# Redesigning an antibody Fv against a stress-response A/B barrel protein, mutation by mutation

The target is a stress-response A/B barrel domain-containing protein from Streptomyces.

Target sequence: MIRHTVLFRFRPEVDWSDARARAAEAATAGHPDHIEEILGWEFGRNMTERPVAYDFALIGTFADRGAVDRYLVHPDHVRGVELWKEIATWVVADFAVA

Starting antibody Fv, heavy chain (H:) and light chain (L:), each numbered sequentially from its first residue: VH: QVQLVQSGAEVKKPGSSVKVSCKASGGTISRSFVSWVRQAPGQGLEWMGWIVPKYDVANYAQKFQGRVIITADESSNTAYMELNSLKSEDTAVYYCAKEEMSELDQFNQYILKGLDIWGQGTMVTVSS VL: DIVLTQTPLSLPVSLGDQASISCRSSQSLVYSDGDTDLHWYLQKPGQSPKLLIYKVSNRASGVPDRFSGSGSGTDFTLKISRVEAEDLGVYFCSQAKGLLYTTFGAGTKLELK

Everything below is computed, not measured: a structure prediction model supplies the complexes, and its interface score, not a laboratory assay, decides how each variant fares.

## 1. H:Val57Leu, H:Ala58Ile and L:Leu100Met

This variant carries two mutations in CDR-H2, H:Val57Leu and H:Ala58Ile, and one in CDR-L3, L:Leu100Met. Predicted affinity falls sharply, and the starting design remains the baseline. There, H:Val57 packs against target Val73, H:Ala58 only just reaches target Pro75, and L:Leu100 covers target Val78, Arg79 and Glu82. With all three changed, the model no longer places the complex with confidence, so the new contacts can't be read. All three replacements are still hydrophobic, so lost greasiness is an unlikely cause; the altered size and shape of the side chains may be to blame, but the variant can't say which one matters.

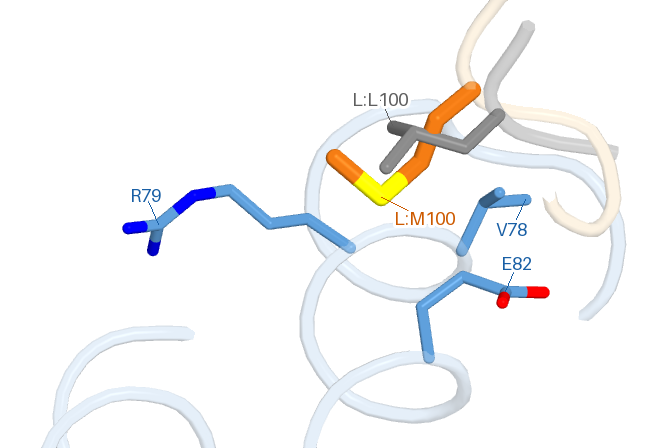
Close-up of L:Leu100Met, old side chain in gray and new one in orange, with target Val78, Arg79 and Glu82 in blue. Each close-up shows one of several predicted models, with close polar atoms joined by dashes; a bond that most other predictions lack is treated as absent in the text.

## 2. H:Val57Thr, L:Tyr31Arg and L:Leu100Lys

Here the mutations are H:Val57Thr in CDR-H2, L:Tyr31Arg in CDR-L1 and L:Leu100Lys in CDR-L3. The variant scores far below the baseline, which stays as it was. In the baseline, L:Tyr31 hydrogen-bonds to target Glu82 and also rests on target Lys85, while H:Val57 and L:Leu100 make the contacts described above. Again no reliable arrangement of the complex emerges. A plausible reason is that all three mutations trade nonpolar or aromatic surface for polar or charged groups, two of them positive and close to the target's own Arg79 and Lys85. The individual contributions remain unresolved.

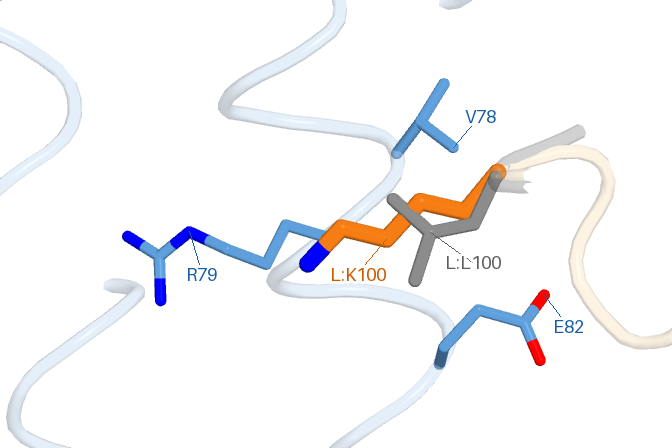
Close-up of L:Leu100Lys, laid onto the earlier design's pose, with target Val78, Arg79 and Glu82.

## 3. H:Asn108Arg

H:Asn108 sits in CDR-H3, and this variant makes it arginine. Predicted binding is weaker, so the baseline is unchanged. The asparagine packs against target Val92. The arginine keeps that contact and adds a salt bridge to target Asp94, which looks like a gain on paper. Elsewhere, though, H:Trp50 in CDR-H2 loses its packing on target Val73. Arginine is much larger than asparagine, and accommodating it may disturb the neighboring heavy-chain contacts by more than the new salt bridge repays.

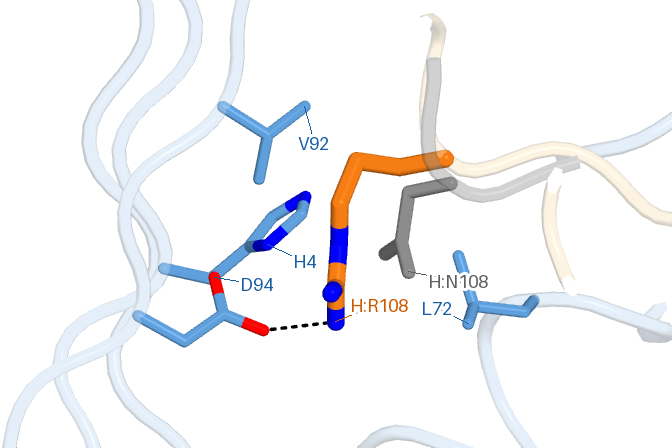
Close-up of H:Asn108Arg with target His4, Leu72, Val92 and Asp94.

## 4. L:Gly98His

The single mutation L:Gly98His puts an imidazole ring on a CDR-L3 position that had no side chain. It is expected to reduce affinity by a wide margin, and the baseline holds. In the baseline, the backbone of L:Gly98 hydrogen-bonds to target Glu82. That bond survives in the variant, the histidine packs against target Val81, Glu82 and Lys85, and L:Lys97 next door gains a salt bridge to target Glu82. The contact list therefore grows while the score drops. One inference is that the ring crowds a spot where the loop fits closely only because glycine is so small.

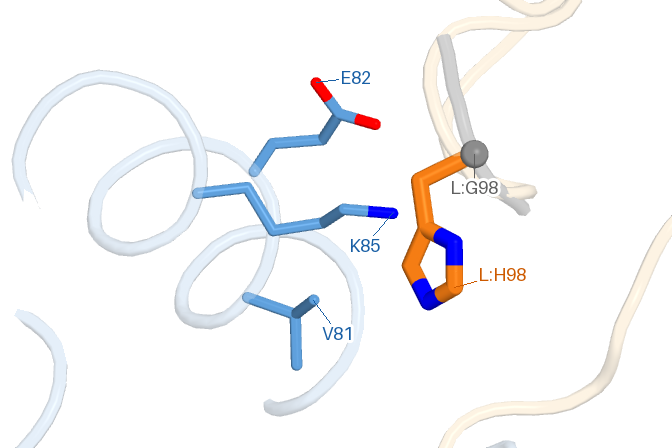
Close-up of L:Gly98His with target Val81, Glu82 and Lys85.

## 5. H:Tyr55Glu, H:Leu104Tyr and L:Tyr31Gln

Three loops change at once: H:Tyr55Glu in CDR-H2, H:Leu104Tyr in CDR-H3 and L:Tyr31Gln in CDR-L1. The variant scores below the baseline, which is kept. H:Tyr55 had hydrogen-bonded to target Asp69 and packed on it and target Arg70. The glutamate still touches both, and target Val73 too, but it brings a negative charge close to the negative Asp69, a likely source of repulsion. H:Tyr104 packs on target Leu72, which leucine had only grazed. L:Gln31 now hydrogen-bonds to target Lys85 instead of Glu82. H:Phe107 gains contact with target Lys85, while H:Gln109 lets go of target Trp90. Since the mutations arrive together, the drop can't be pinned on the glutamate alone.

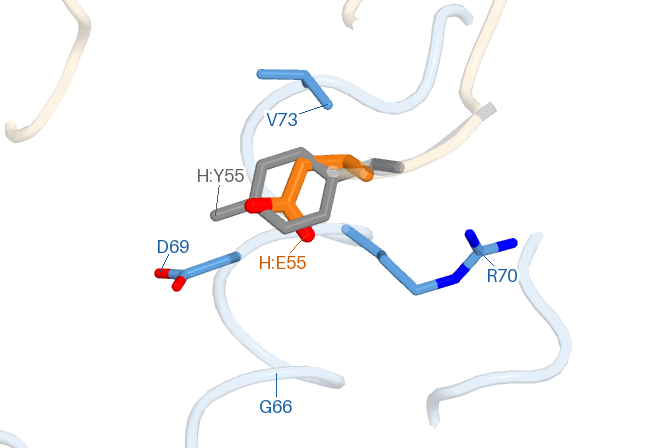
Close-up of H:Tyr55Glu with target Gly66, Asp69, Arg70 and Val73.

## 6. L:Leu99Val

L:Leu99, in CDR-L3, becomes valine, a slightly shorter hydrophobic residue. Predicted affinity falls, and the baseline goes forward unaltered. Both side chains pack against target Val78, so the local contact is formally preserved. The losses appear on the other chain: H:Phe33 and H:Trp50 no longer pack on target Val73, and H:Asn108 leaves target Val92. Valine may fill less of the space beside Val78, letting the two proteins settle a little differently.

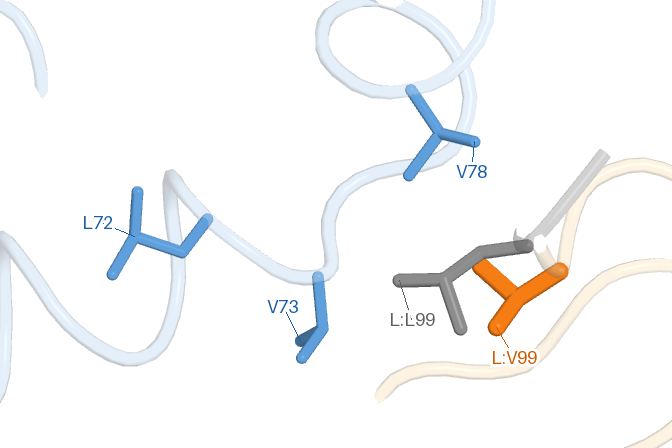
Close-up of L:Leu99Val with target Leu72, Val73 and Val78.

## 7. H:Phe33Glu

In CDR-H1, H:Phe33 is replaced by glutamate. The variant scores far below the baseline, which therefore stands. The phenylalanine packs on target Val73, a purely hydrophobic side chain. With glutamate there, the model can't settle on a trustworthy complex. The probable reason is simple polarity: a carboxylate gains nothing from an aliphatic neighbor and pays to give up its water.

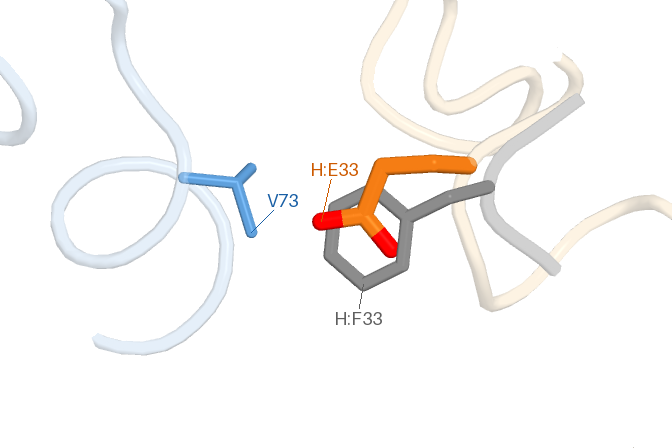
Close-up of H:Phe33Glu, laid onto the earlier design's pose, with target Val73.

## 8. L:Leu100Phe

This variant tests L:Leu100 in CDR-L3 alone, changing it to phenylalanine. Predicted binding is much weaker, and the baseline is retained. Where leucine spans target Val78, Arg79 and Glu82, the phenylalanine packs only on Arg79. Two heavy-chain contacts vanish as well: H:Trp50 on target Val73 and H:Gln109 on target Trp90. The residue is still hydrophobic, so the trouble is more likely its size and flat, rigid shape, which seem a poor match for the place leucine occupies.

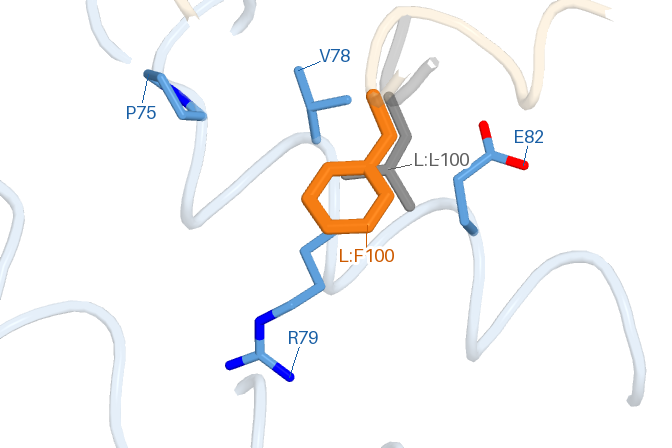
Close-up of L:Leu100Phe with target Pro75, Val78, Arg79 and Glu82.

## 9. H:Ile111Thr

H:Ile111 lies late in CDR-H3 and makes no lasting contact with the target; here it becomes threonine. Predicted affinity rises, and this variant becomes the new baseline. The threonine doesn't touch the target either. The contacts that do change are losses: L:Tyr31 no longer packs on target Glu82, though its hydrogen bond there is not among the losses, and the backbone hydrogen bond from L:Gly98 to the same residue disappears. The contacts do not explain the improvement. An effect within the antibody, such as a better-settled CDR-H3, is possible but not shown.

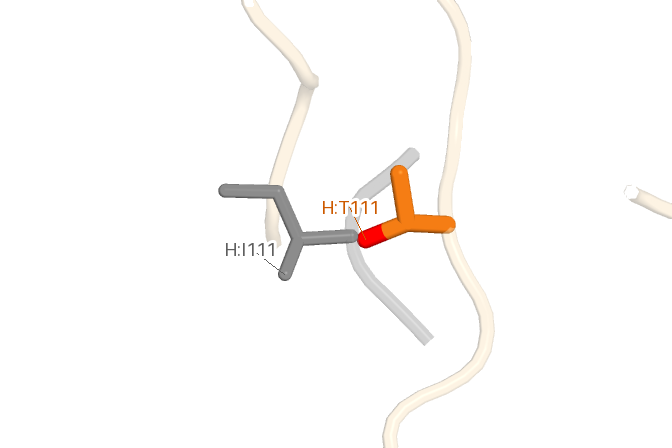
Close-up of H:Ile111Thr, with no target residue close enough to be drawn.

## 10. H:Tyr55Val, H:Val57Ile and L:Leu100Ile

Built on the threonine-bearing baseline, this variant combines H:Tyr55Val and H:Val57Ile in CDR-H2 with L:Leu100Ile in CDR-L3. It scores far below that baseline, which stays in place. H:Val55 still packs on target Asp69 and Arg70, but it can't replace the tyrosine's hydrogen bond to Asp69. H:Ile57 keeps target Val73 and loses Arg70 and Pro75, both of which valine touches in this baseline. L:Ile100 retains all of leucine's contacts, and L:Tyr31 regains its packing on target Glu82. The lost hydrogen bond may contribute, but these modest changes don't fully account for so large a drop, and the set can't be divided.

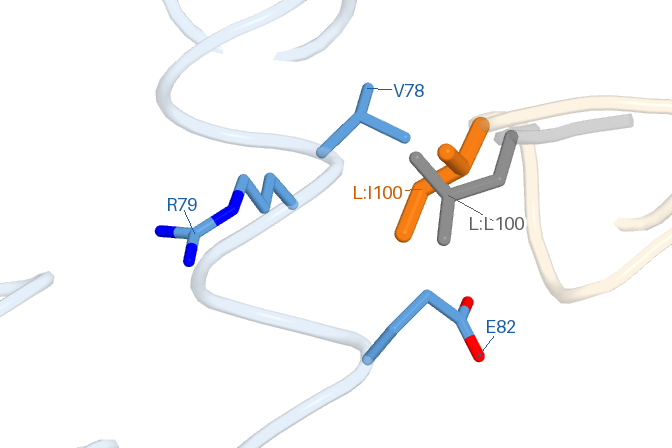
Close-up of L:Leu100Ile with target Val78, Arg79 and Glu82.

## 11. H:Val57Ala

H:Val57 is now trimmed to alanine on its own. Predicted affinity is essentially unchanged, and the baseline keeps its valine. Alanine still packs on target Val73 but gives up target Arg70 and Pro75. Meanwhile H:Tyr55 picks up packing on Val73 and H:Phe107 on target Lys85. These gains may offset the smaller side chain, suggesting that this position doesn't depend on valine's full bulk.

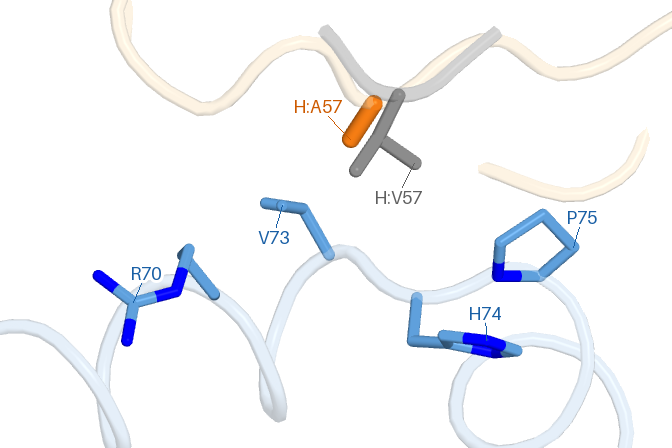
Close-up of H:Val57Ala with target Arg70, Val73, His74 and Pro75.

## 12. H:Phe33Trp

H:Phe33 in CDR-H1 is exchanged for the larger aromatic tryptophan. The mutation is expected to reduce affinity greatly, so the baseline remains. Tryptophan packs on target Val73 just as phenylalanine does. H:Tyr55 also gains contact with Val73, and the backbone hydrogen bond from L:Gly98 to target Glu82 returns. Nothing in these contacts accounts for the fall. Tryptophan's extra bulk may strain its surroundings, a cost that a contact list would not reveal.

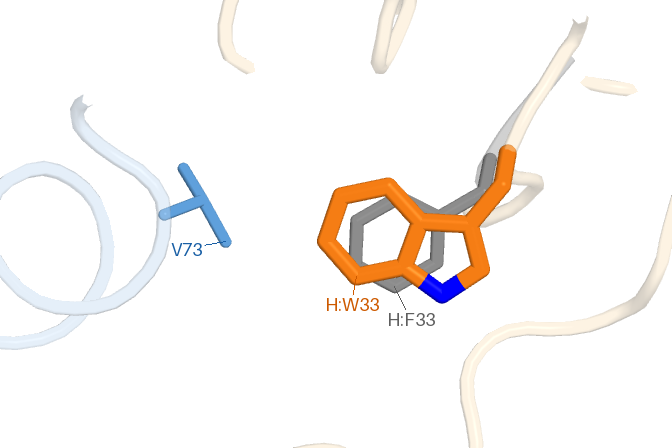
Close-up of H:Phe33Trp with target Val73.

## 13. H:Lys54Ile, H:Asn108Asp and H:Tyr110Pro

This variant joins H:Lys54Ile in CDR-H2 to H:Asn108Asp and H:Tyr110Pro in CDR-H3. Predicted binding is stronger, and the triple mutant takes over as the baseline. Residue H:54 has no lasting target contact before or after. H:Asp108 moves its packing from target Val92 to Leu72, and H:Pro110 keeps tyrosine's contact with target Val73 but not the one with Leu72. H:Tyr55 trades its hydrogen bond to target Asp69 for packing on Val73, while H:Phe107 gains target Lys85 and loses its backbone hydrogen bond to target Trp90. Proline restricts the backbone, so a better-ordered CDR-H3 could help, but the three mutations share the credit.

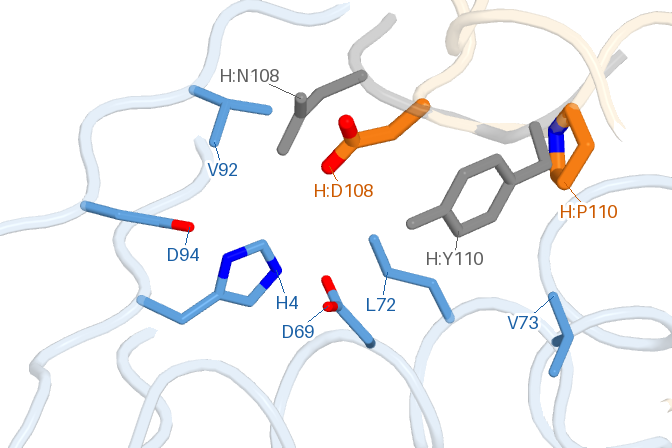
Close-up of H:Asn108Asp and H:Tyr110Pro with target His4, Asp69, Leu72, Val73, Val92 and Asp94.

## 14. H:Asn59Asp, H:Phe107Gly and L:Gly98Leu

Starting from the triple mutant, this variant adds H:Asn59Asp in CDR-H2, H:Phe107Gly in CDR-H3 and L:Gly98Leu in CDR-L3. Predicted affinity falls steeply, and the baseline is not replaced. H:Asn59 had packed on target Pro75, H:Phe107 on target Lys85 and Trp90, and L:Gly98 had lain at the edge of target Glu82. No dependable complex is predicted once all three change. Removing the phenylalanine ring erases a large aromatic surface beside Trp90, which probably hurts, though the other two mutations may hurt as well.

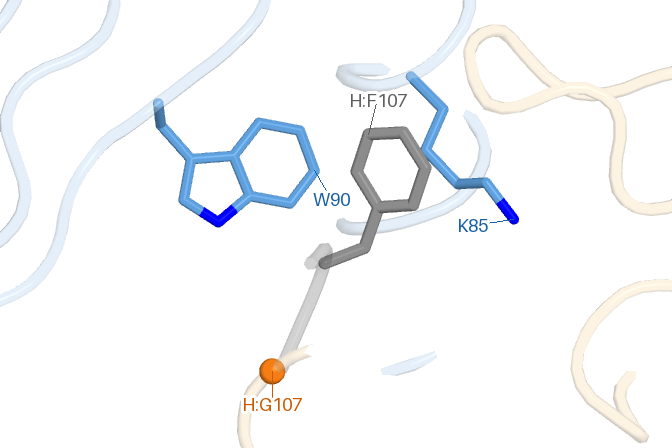
Close-up of H:Phe107Gly, laid onto the earlier design's pose, with target Lys85 and Trp90.

## 15. H:Val57Phe

H:Val57 in CDR-H2 becomes phenylalanine, with nothing else altered. The variant scores far below the baseline, which carries on with valine. Valine packs on target Val73; with phenylalanine the predicted complex is too uncertain for its contacts to be read. Alanine was tolerated at this position, so the likely problem is excess size: a small side chain can sit here, but an aromatic ring apparently can't.

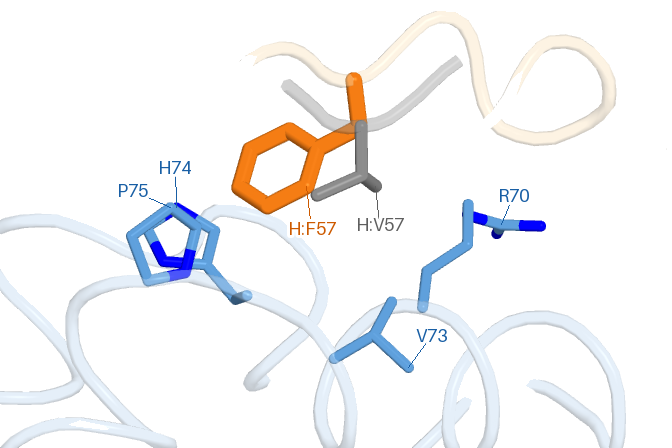
Close-up of H:Val57Phe with target Arg70, Val73, His74 and Pro75.

## 16. H:Leu104Ile

H:Leu104, in CDR-H3, is changed to isoleucine, which has the same atoms in a different branching pattern. Predicted binding is weaker, and the baseline stays put. Both residues make only marginal contact with target Leu72. The visible difference lies in the light chain, where L:Ser32 loses its hydrogen bond to target Arg11. That loss may account for part of the drop, although the contacts don't show how a change at H:104 would cause it.

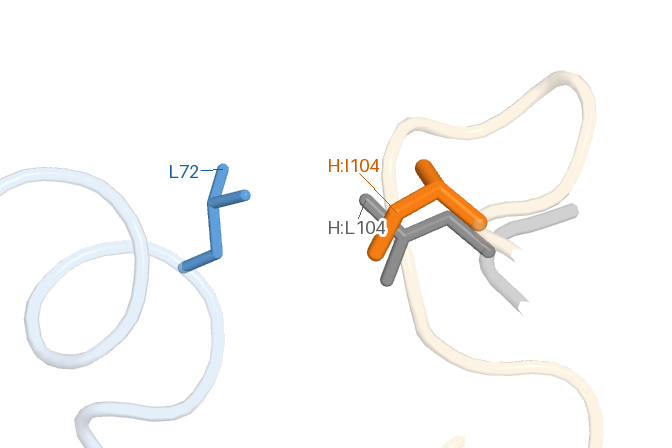
Close-up of H:Leu104Ile with target Leu72.

## 17. H:Ser102Gly

H:Ser102 is another CDR-H3 residue with no steady hold on the target, and this variant reduces it to glycine. The variant scores above the baseline and replaces it. Glycine makes no target contact either, and no other contact is seen to shift, so the interface offers no explanation. Glycine does give a backbone more freedom, and the loop may adopt a more favorable shape as a result, but that is conjecture.

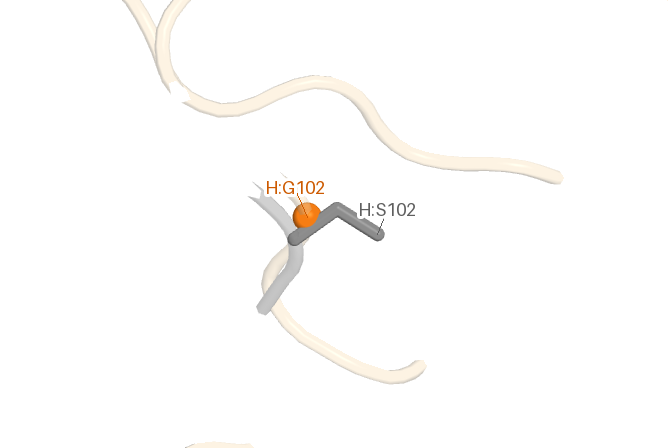
Close-up of H:Ser102Gly, with no target residue close enough to be drawn.

## The best design overall

The H:Ser102Gly variant is the best of the run. It differs from the starting Fv by H:Lys54Ile, H:Ser102Gly, H:Asn108Asp, H:Tyr110Pro and H:Ile111Thr, and its predicted affinity is far higher than the starting design's.

Best design, heavy and light chains: VH: QVQLVQSGAEVKKPGSSVKVSCKASGGTISRSFVSWVRQAPGQGLEWMGWIVPIYDVANYAQKFQGRVIITADESSNTAYMELNSLKSEDTAVYYCAKEEMGELDQFDQPTLKGLDIWGQGTMVTVSS VL: DIVLTQTPLSLPVSLGDQASISCRSSQSLVYSDGDTDLHWYLQKPGQSPKLLIYKVSNRASGVPDRFSGSGSGTDFTLKISRVEAEDLGVYFCSQAKGLLYTTFGAGTKLELK

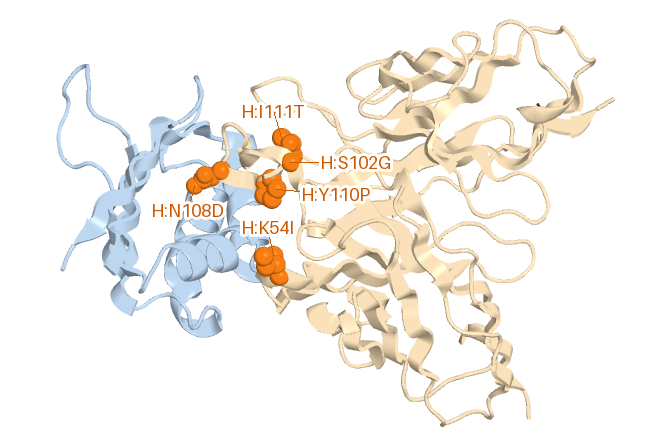
The whole final complex, target in pale blue and binder in pale orange, with the side chains that differ from the start shown as orange spheres.

## What this target wants from a binder

The predictions favor a binder that covers the target's hydrophobic patch, Leu72, Val73 and Val78, with snugly sized nonpolar side chains, and meets the charged residues around it with polar groups.

On the heavy chain, H:Trp50, H:Val57 and H:Pro110 pack on target Val73 in the best design. Position 57 should stay small: alanine matches valine, while phenylalanine is strongly disfavored. Position 33 favors phenylalanine over both glutamate and tryptophan, even though its own contact with Val73 is absent from the final interface. H:Tyr55 is worth keeping for its packing on target Asp69, Arg70 and Val73; its hydrogen bond to Asp69 appears dispensable, since the best design lacks it. Glutamate and valine at that position appeared only in losing combinations. H:Phe107 supplies an aromatic surface for target Lys85 and Trp90, though its removal was tested only alongside other mutations.

On the light chain, leucine is the safest choice at 99 and 100. Valine at 99 and phenylalanine at 100 each lower the score alone; methionine, lysine and isoleucine at 100 failed only in company. Position 98 favors glycine, with histidine clearly worse. L:Tyr31 hydrogen-bonds to target Glu82, L:Ser32 hydrogen-bonds to target Arg11, and L:Lys97 forms a salt bridge with target Glu86. These polar partners suit their neighbors, but positions 32 and 97 were never varied.

What to avoid, then, is bulk where the fit is close, charge facing the hydrophobic patch, and the assumption that more contacts mean a better design: histidine at L:98 and arginine at H:108 both gained interactions and still scored lower. CDR-H3 residues that never touch the target also deserve attention, because H:Ile111Thr and H:Ser102Gly each raised predicted affinity alone, for reasons the contacts leave open.